# Substitutions in a minibinder against a Pacearchaeota nucleoside 2-deoxyribosyltransferase

The site on this Candidatus Pacearchaeota nucleoside 2-deoxyribosyltransferase posed a mixed chemical problem: an exposed strand edge offered backbone hydrogen bonds and hydrophobic isoleucines, but was bordered by lysines, arginines and scattered acids. The starting binder, 89 residues long, laid its fourth strand along that edge.

Target sequence: MKIQLAYKFTGENKEELQEILQKVIELLRDKGHETYAPIFDFSYEGKTKEEIYTGTLDKLDESDAMFVLIRGEEKSEGMLVELGYAIAKKKKIILAIKKGIESRTRYYAQIIIEFRDIPDMLNKLKKLEIR

Starting binder: MKLKFPENNTLEKEIEIGDYGYELRLTAKKEDDYYIFTAQATINGKILEEFAQIYDADDEEKAEKKFKEFRDNVVAQAKEALEDYVKEQ

Predicted complex (target, then binder):
């Protein structure tokens, strides 16, 4: 499958987030999937804000699934807009969500990984079949 | 559905959903620290949708409650997938 990653970016530690997402990408690629993550794969050079915000949706149109990472209570407008788009387009939703966080996103996901911390999430992701 | 784990810590069950031979195969597996719930929705052997949930708890009573919630959510989603499949035919 082609899998687009979605995550909260604003207010996060960029280096920490990149490290987490790189490990997720490696696991998904080891399972035979292709990945797209804006933090690594999107070029911002010469683009307007409108082009930046809509460009992620264009890539999502090309994708089969969306991998969503929720590790905190704080909401992300960008992630939620992308998720709403993916739901409307009937994309497969893979949700990795930290234990104890309530979110209606659980009701739209086909795959839910409840995790205690990031090493635990990666271990659980490794064990699941994602088709 | 009652959830009672055997010695091999794996349960499987098939149920029919709707009127047209739409089947849901449910699996619950007990690990050391968590449970893996899976489901596969099929119509006439064709896979329409696959589901999974990892529930992080080591409590069989709570896991039974969570598996029932998983089943109910999967049934609802599988029913919607069937409606979409029928519309596309």
């Amino acid at each position: 499958m082609k899998i687009q990653l979605a995550y909260k970016f604003t207010g996060e530690n960029k280096e920490e987030l990149q490290e987490i997402l790189q490990k997720v990408i490696e696991l998904l690629r080891d399972k035979g999937h292709e990945t797209y993550a804006p933090i690594f794969d999107f070029s911002y050079e010469g683009k307007t804000k409108e082009e930046i915000y809509t460009g992620t949706l264009d890539k999502l149109d090309e994708s089969d699934a969306m991998f969503v990472l929720i590790r905190g209570e704080e909401k992300s407008e960008g992630m939620l807009v992308e998720l709403g788009y993916a739901i409307a387009k009937k994309k497969k939703i893979i949700l990795a969500i930290k234990k104890g966080i309530e979110s209606r996103t659980r009701y739209y996901a086909q795959i839910i990984i409840e995790f205690r911390d990031i090493p635990d999430m990666l271990n659980k992701l490794k064990k699941l079949e994602i088709r | 559905m009652k959830l009672k784990f055997p010695e091999n810590n794996t349960l499987e069950k098939e149920i029919e959903i709707g009127d047209y031979g739409y089947e849901l195969r449910l699996t619950a597996k007990k690990e050391d620290d968590y449970y893996i719930f899976t489901a596969q929705a099929t119509i006439n052997g064709k896979i329409l949708e696959e589901f999974a949930q990892i529930y992080d708890a080591d409590d069989e009573e709570k896991a039974e409650k969570k598996f029932k919630e998983f089943r109910d959510n999967v049934v609802a989603q599988a029913k919607e997938a069937l409606e979409d499949y029928v519309k596309e035919q």

All structures and outcomes here were computed, and none was checked by experiment. Each candidate was made from, and compared with, the best design so far, called the template.

## F51N

Binder Phe51, in the fourth strand, packed against target Gln110. F51N was predicted to weaken binding and was discarded. Asn51 still touched Gln110, but binder Gln77 lost its hydrogen bonds to target Ala109 and Gln110. A small amide may have supported this corner less well than a ring.

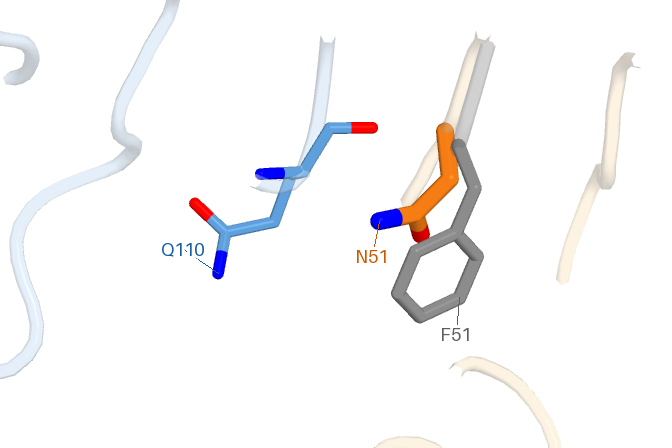
F51N beside target Gln110, with the old side chain gray, the new one orange and target residues blue. These views use one predicted model apiece and draw its polar contacts as dashes; some don't hold up in repeat predictions, and the text doesn't count them.

## I54W

Binder Ile54 formed backbone hydrogen bonds with target Ile112 and Glu114 and packed against target Lys124 and Leu128. Given I54W, predicted binding dropped sharply, and the template stood. The model could not place the binder reliably, perhaps because the indole was too bulky to let the strands pair.

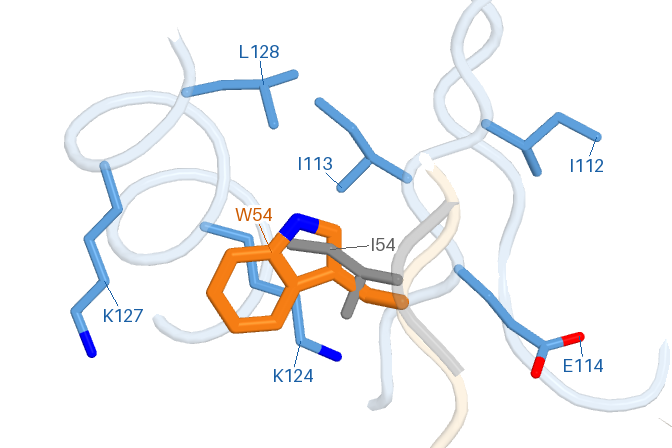
I54W among target Ile112, Glu114, Lys124 and Leu128.

## A52R

Binder Ala52 paired its backbone with target Gln110 and Ile112 and touched target Ile111. The predicted effect of A52R was a reduction in binding, so it was discarded. No dependable binding geometry emerged. A long, charged side chain probably fitted poorly against this hydrophobic spot.

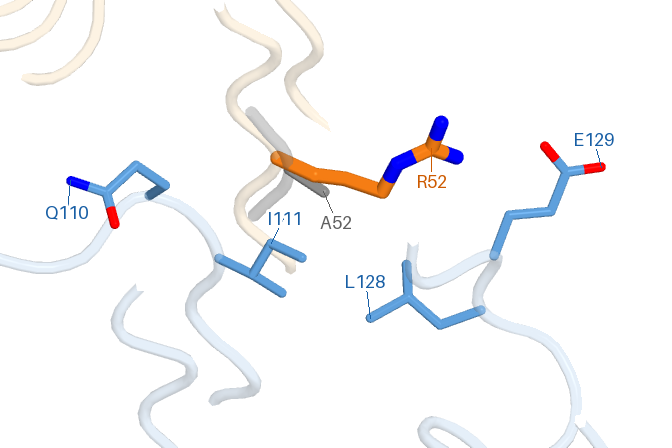
A52R near target Gln110, Ile111, Leu128 and Glu129.

## E50Q, F51W and I54A

Binder Glu50 formed a salt bridge with target Arg131, while Phe51 and Ile54 lay against target Gln110 and Lys124/Leu128, respectively. Together, E50Q, F51W and I54A disfavored modelled binding and were not kept. Gln50 lost the salt bridge, Trp51 stayed on Gln110, and Ala54 kept its backbone pairing but no longer reached Leu128. Binder Asp56 also lost bonds to target Lys99 and Glu114. Thinner hydrophobic packing was a plausible, unisolated cause.

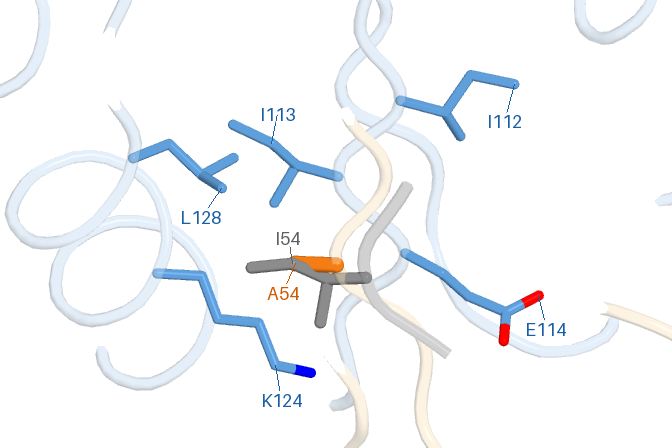
I54A with target Ile112, Glu114, Lys124 and Leu128.

## F51W

F51W alone replaced the binder phenylalanine resting on target Gln110. The predicted verdict was improvement, and this became the template. Trp51 kept that packing, perhaps over a broader surface. Elsewhere, binder Asp58 and Lys66 gained salt bridges to target Lys99 and Glu114, respectively, although some other contacts lapsed. The preceding loss therefore probably came from the accompanying substitutions.

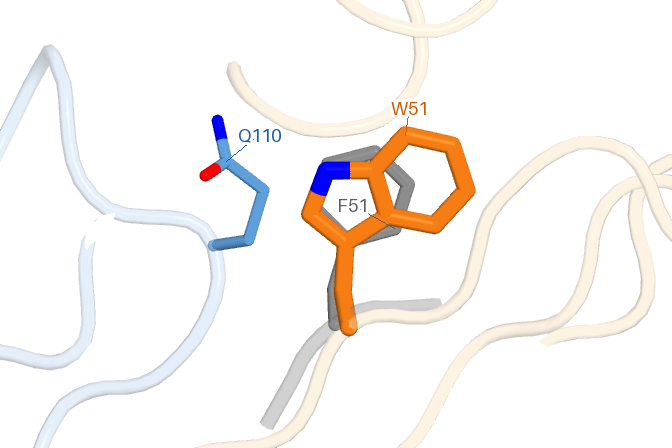
F51W beside target Gln110.

## N73F

Binder Asn73, in the helix, hydrogen-bonded to the backbone of target Tyr107. With N73F, the modelled complex seemed about as tightly bound, and the template stayed. Phe73 packed on Tyr107, while binder Gln77 lost its hydrogen bonds to the target. Packing may have offset the missing polar contacts.

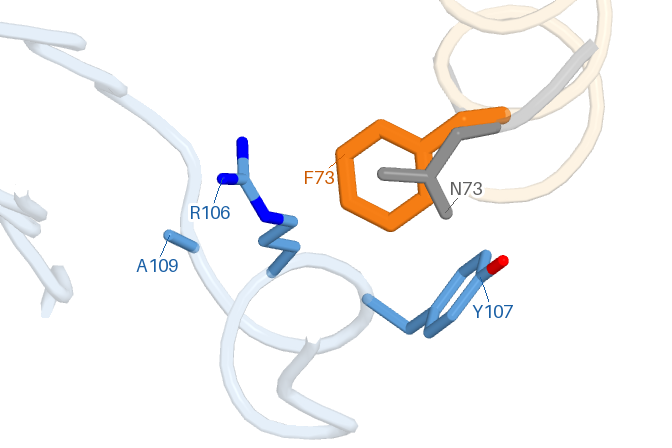
N73F near target Arg106, Tyr107 and Ala109.

## E31D

Binder Glu31, in the second strand, only grazed target Lys127. E31D improved predicted binding and was carried forward. Asp31 formed a salt bridge with Lys127, suggesting that the shorter side chain placed its charge better. Binder Glu50 also gained a backbone hydrogen bond to target Lys92.

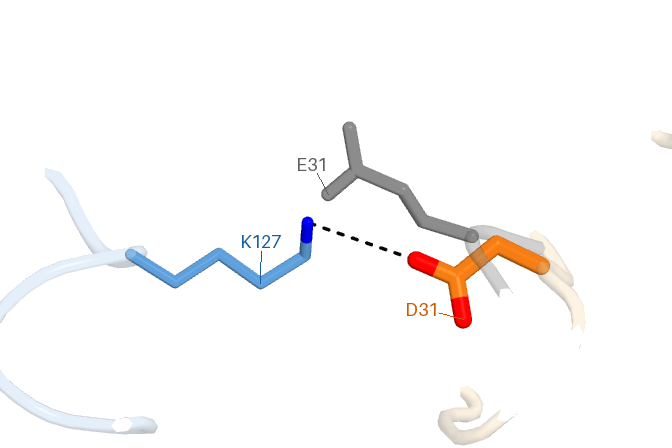
E31D beside target Lys127.

## E49L, E50Y and N73I

Binder Glu49 and Glu50 formed salt bridges with target Lys92 and Arg131, respectively, and Asn73 contacted target Tyr107. Given E49L, E50Y and N73I, predicted binding stayed roughly level, so none was adopted. Leu49 made no lasting contact, Tyr50 packed against target Ile111, Glu129 and Arg131, and Ile73 rested on Tyr107. New packing possibly balanced the lost ion pairs.

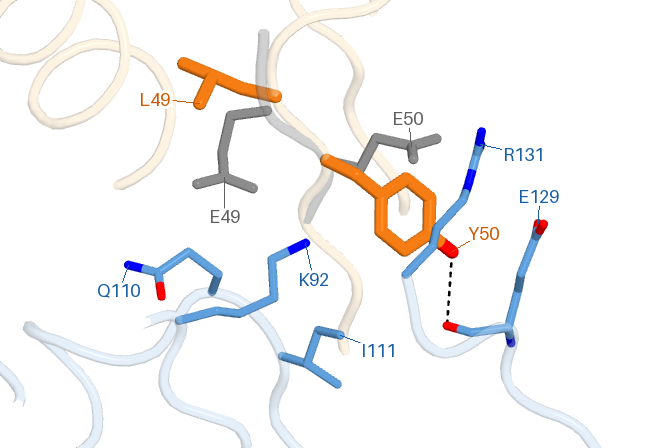
E50Y and E49L with target Lys92, Gln110, Ile111, Glu129 and Arg131.

## D31N, E49K and N73S

Binder Asp31 and Glu49 paired with target Lys127 and Lys92, respectively, while Asn73 engaged target Tyr107. The computed effect of D31N, E49K and N73S was reduced binding, and the template was retained. Asn31 and Ser73 disengaged, and Lys49 kept only its packing on target Gln110. Removing acids opposite lysines without adding packing probably hurt, though individual contributions remained unresolved.

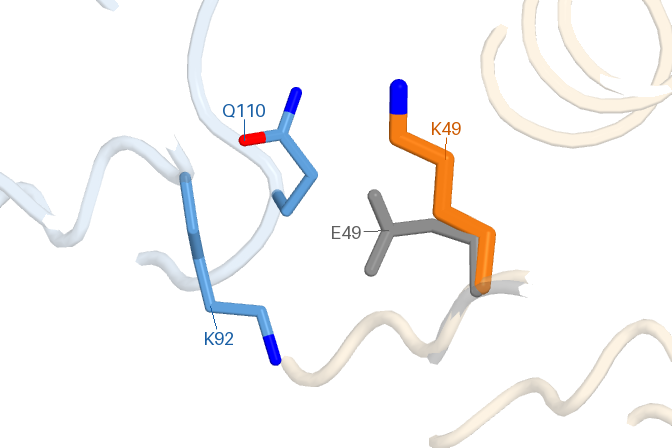
E49K near target Lys92 and Gln110.

## E50L, D56E and K66R

Binder Glu50 paired with target Arg131, Asp56 with target Lys99, Arg116 and Lys124, and the helical Lys66 with target Glu114. E50L, D56E and K66R together strongly disfavored predicted binding and were discarded. Leu50 kept its packing but lost its salt bridge, Glu56 lost the bridge to Lys99, and Arg66 lost that to Glu114 while approaching target Arg106. Despite conserving charge, the last two substitutions may have misplaced it.

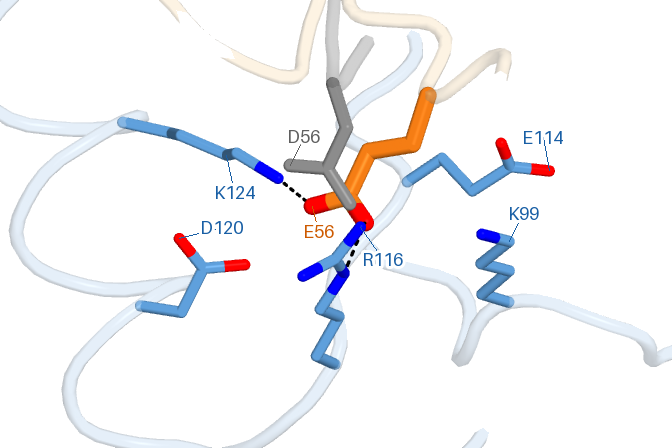
D56E among target Lys99, Glu114, Arg116, Asp120 and Lys124.

## E50Q

E50Q alone neutralized the binder glutamate that contacted target Lys92 and Arg131. The predicted verdict was essentially no change, and Glu50 stayed. Gln50 kept the backbone hydrogen bond and packing, so the lost Arg131 salt bridge appeared dispensable. This pointed to I54A as the liability in the earlier combination.

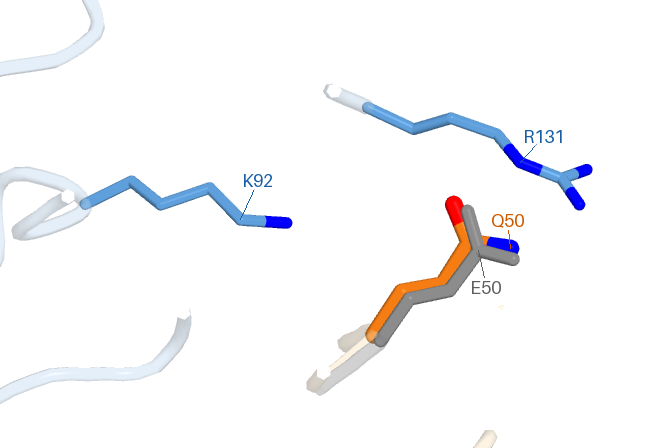
E50Q near target Lys92 and Arg131.

## K13A, Y34D and Q53F

Binder Lys13 had no consistent target contact, Tyr34 in the third strand lay against target Lys124 and Lys127, and Gln53 touched target Ile112. With K13A, Y34D and Q53F, the modelled complex seemed more tightly bound and became the template. Ala13 stayed uninvolved, Phe53 packed on Ile112, and Asp34 formed salt bridges with both lysines despite nearby target Asp120. Binder Asp31 traded its Lys127 salt bridge for a backbone hydrogen bond and packing. Better charge matching, hydrophobic packing or both could have explained the gain.

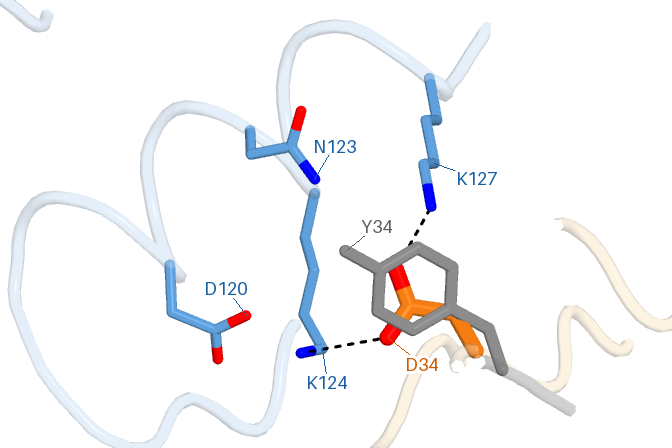
Y34D with target Asp120, Asn123, Lys124 and Lys127.

## I36Q, F53R and Y55E

Binder Ile36, Phe53 and Tyr55 packed against target Lys127, Ile112 and Glu114, respectively. I36Q, F53R and Y55E together weakened predicted binding and were not kept. Gln36 made only glancing contact, Arg53 sat near target Arg106, and Glu55 faced Glu114. Repulsion between like charges probably contributed.

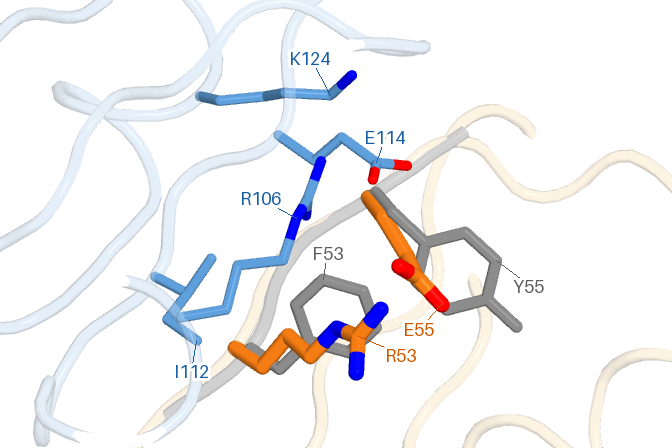
F53R and Y55E near target Arg106, Ile112 and Glu114.

## E50Y, E80Q and D84E

Binder Glu50 now only brushed target Lys92, Gln110 and Arg131. In the helix, Glu80 grazed target Lys90 and Asp84 formed a salt bridge with it. Given E50Y, E80Q and D84E, computed binding stayed about level, leaving the template unchanged. Gln80 remained marginal and Glu84 preserved the bridge. Tyr50 added packing and a backbone hydrogen bond to Lys92, so the contacts did not readily explain the tie.

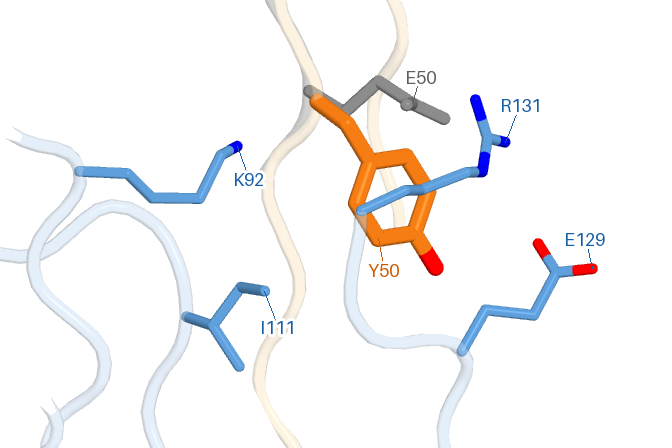
E50Y with target Lys92, Ile111, Glu129 and Arg131.

## W51H

Binder Trp51 rested on target Gln110. The predicted effect of W51H was about neutral, and tryptophan was retained. His51 kept the packing. Since asparagine had fared worse than phenylalanine, a ring seemed useful here, but size alone did not explain the preferences.

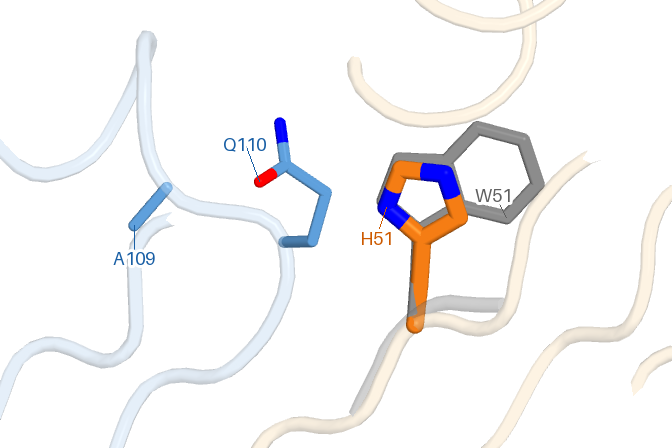
W51H near target Ala109 and Gln110.

## N8E, Y35I and E50T

Binder Asn8, in a loop, and Tyr35, in the third strand, lacked stable target contacts, while Glu50 lightly touched target Lys92, Gln110 and Arg131. N8E, Y35I and E50T together favored predicted binding and were adopted. Thr50 hydrogen-bonded to Lys92 through both backbone and side chain, and threonine generally suits strands. Glu8 and Ile35 stayed off the target but could have contributed indirectly.

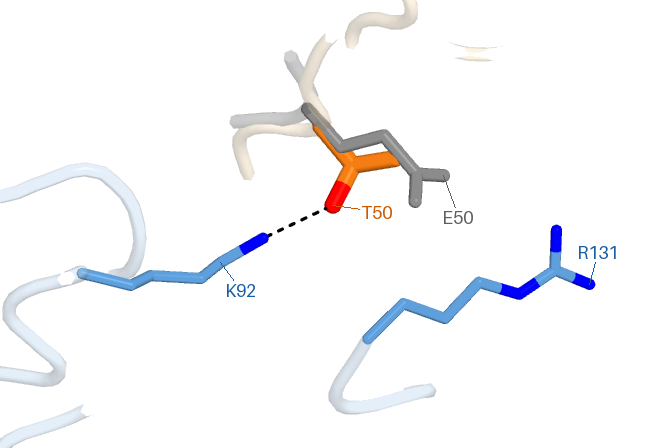
E50T near target Lys92 and Arg131.

## The resulting design

This last candidate was the best overall, with a confidently modelled interface and far better predicted binding than the start. It carried N8E, K13A, E31D, Y34D, Y35I, E50T, F51W and Q53F.

Final binder: MKLKFPEENTLEAEIEIGDYGYELRLTAKKDDDDIIFTAQATINGKILETWAFIYDADDEEKAEKKFKEFRDNVVAQAKEALEDYVKEQ

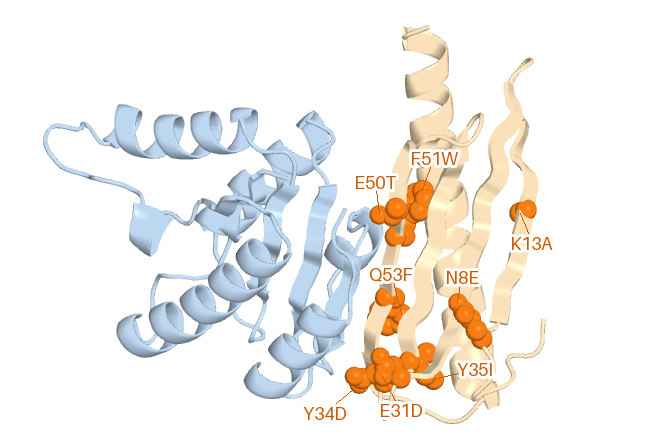
The final complex, with the target pale blue, the binder pale orange and side chains that differ from the start as orange spheres.

## What the target wanted

The predictions favored a binder strand paired with target Gln110, Ile112 and Glu114, with a small residue at binder position 52, a medium hydrophobe at 54 and an aromatic ring at 51. Binder Phe53 on target Ile112 and Thr50 beside target Lys92 both belonged to favored combinations, though neither was isolated.

Around this core, the favored design set binder acids against target bases: Asp31 by Lys127, Asp34 by Lys124 and Lys127, and Asp56 among Lys99, Arg116 and Lys124. Binder Glu49 and Asp84 added salt bridges, although positions 49, 50, 73 and 84 tolerated some changes.

The predictions argued against arginine at binder position 52, tryptophan and probably alanine at 54, and asparagine at 51. On evidence from combined substitutions only, they also discouraged stripping acids without compensation, lengthening Asp56 and Lys66 together, and placing like charges beside target Arg106 or Glu114.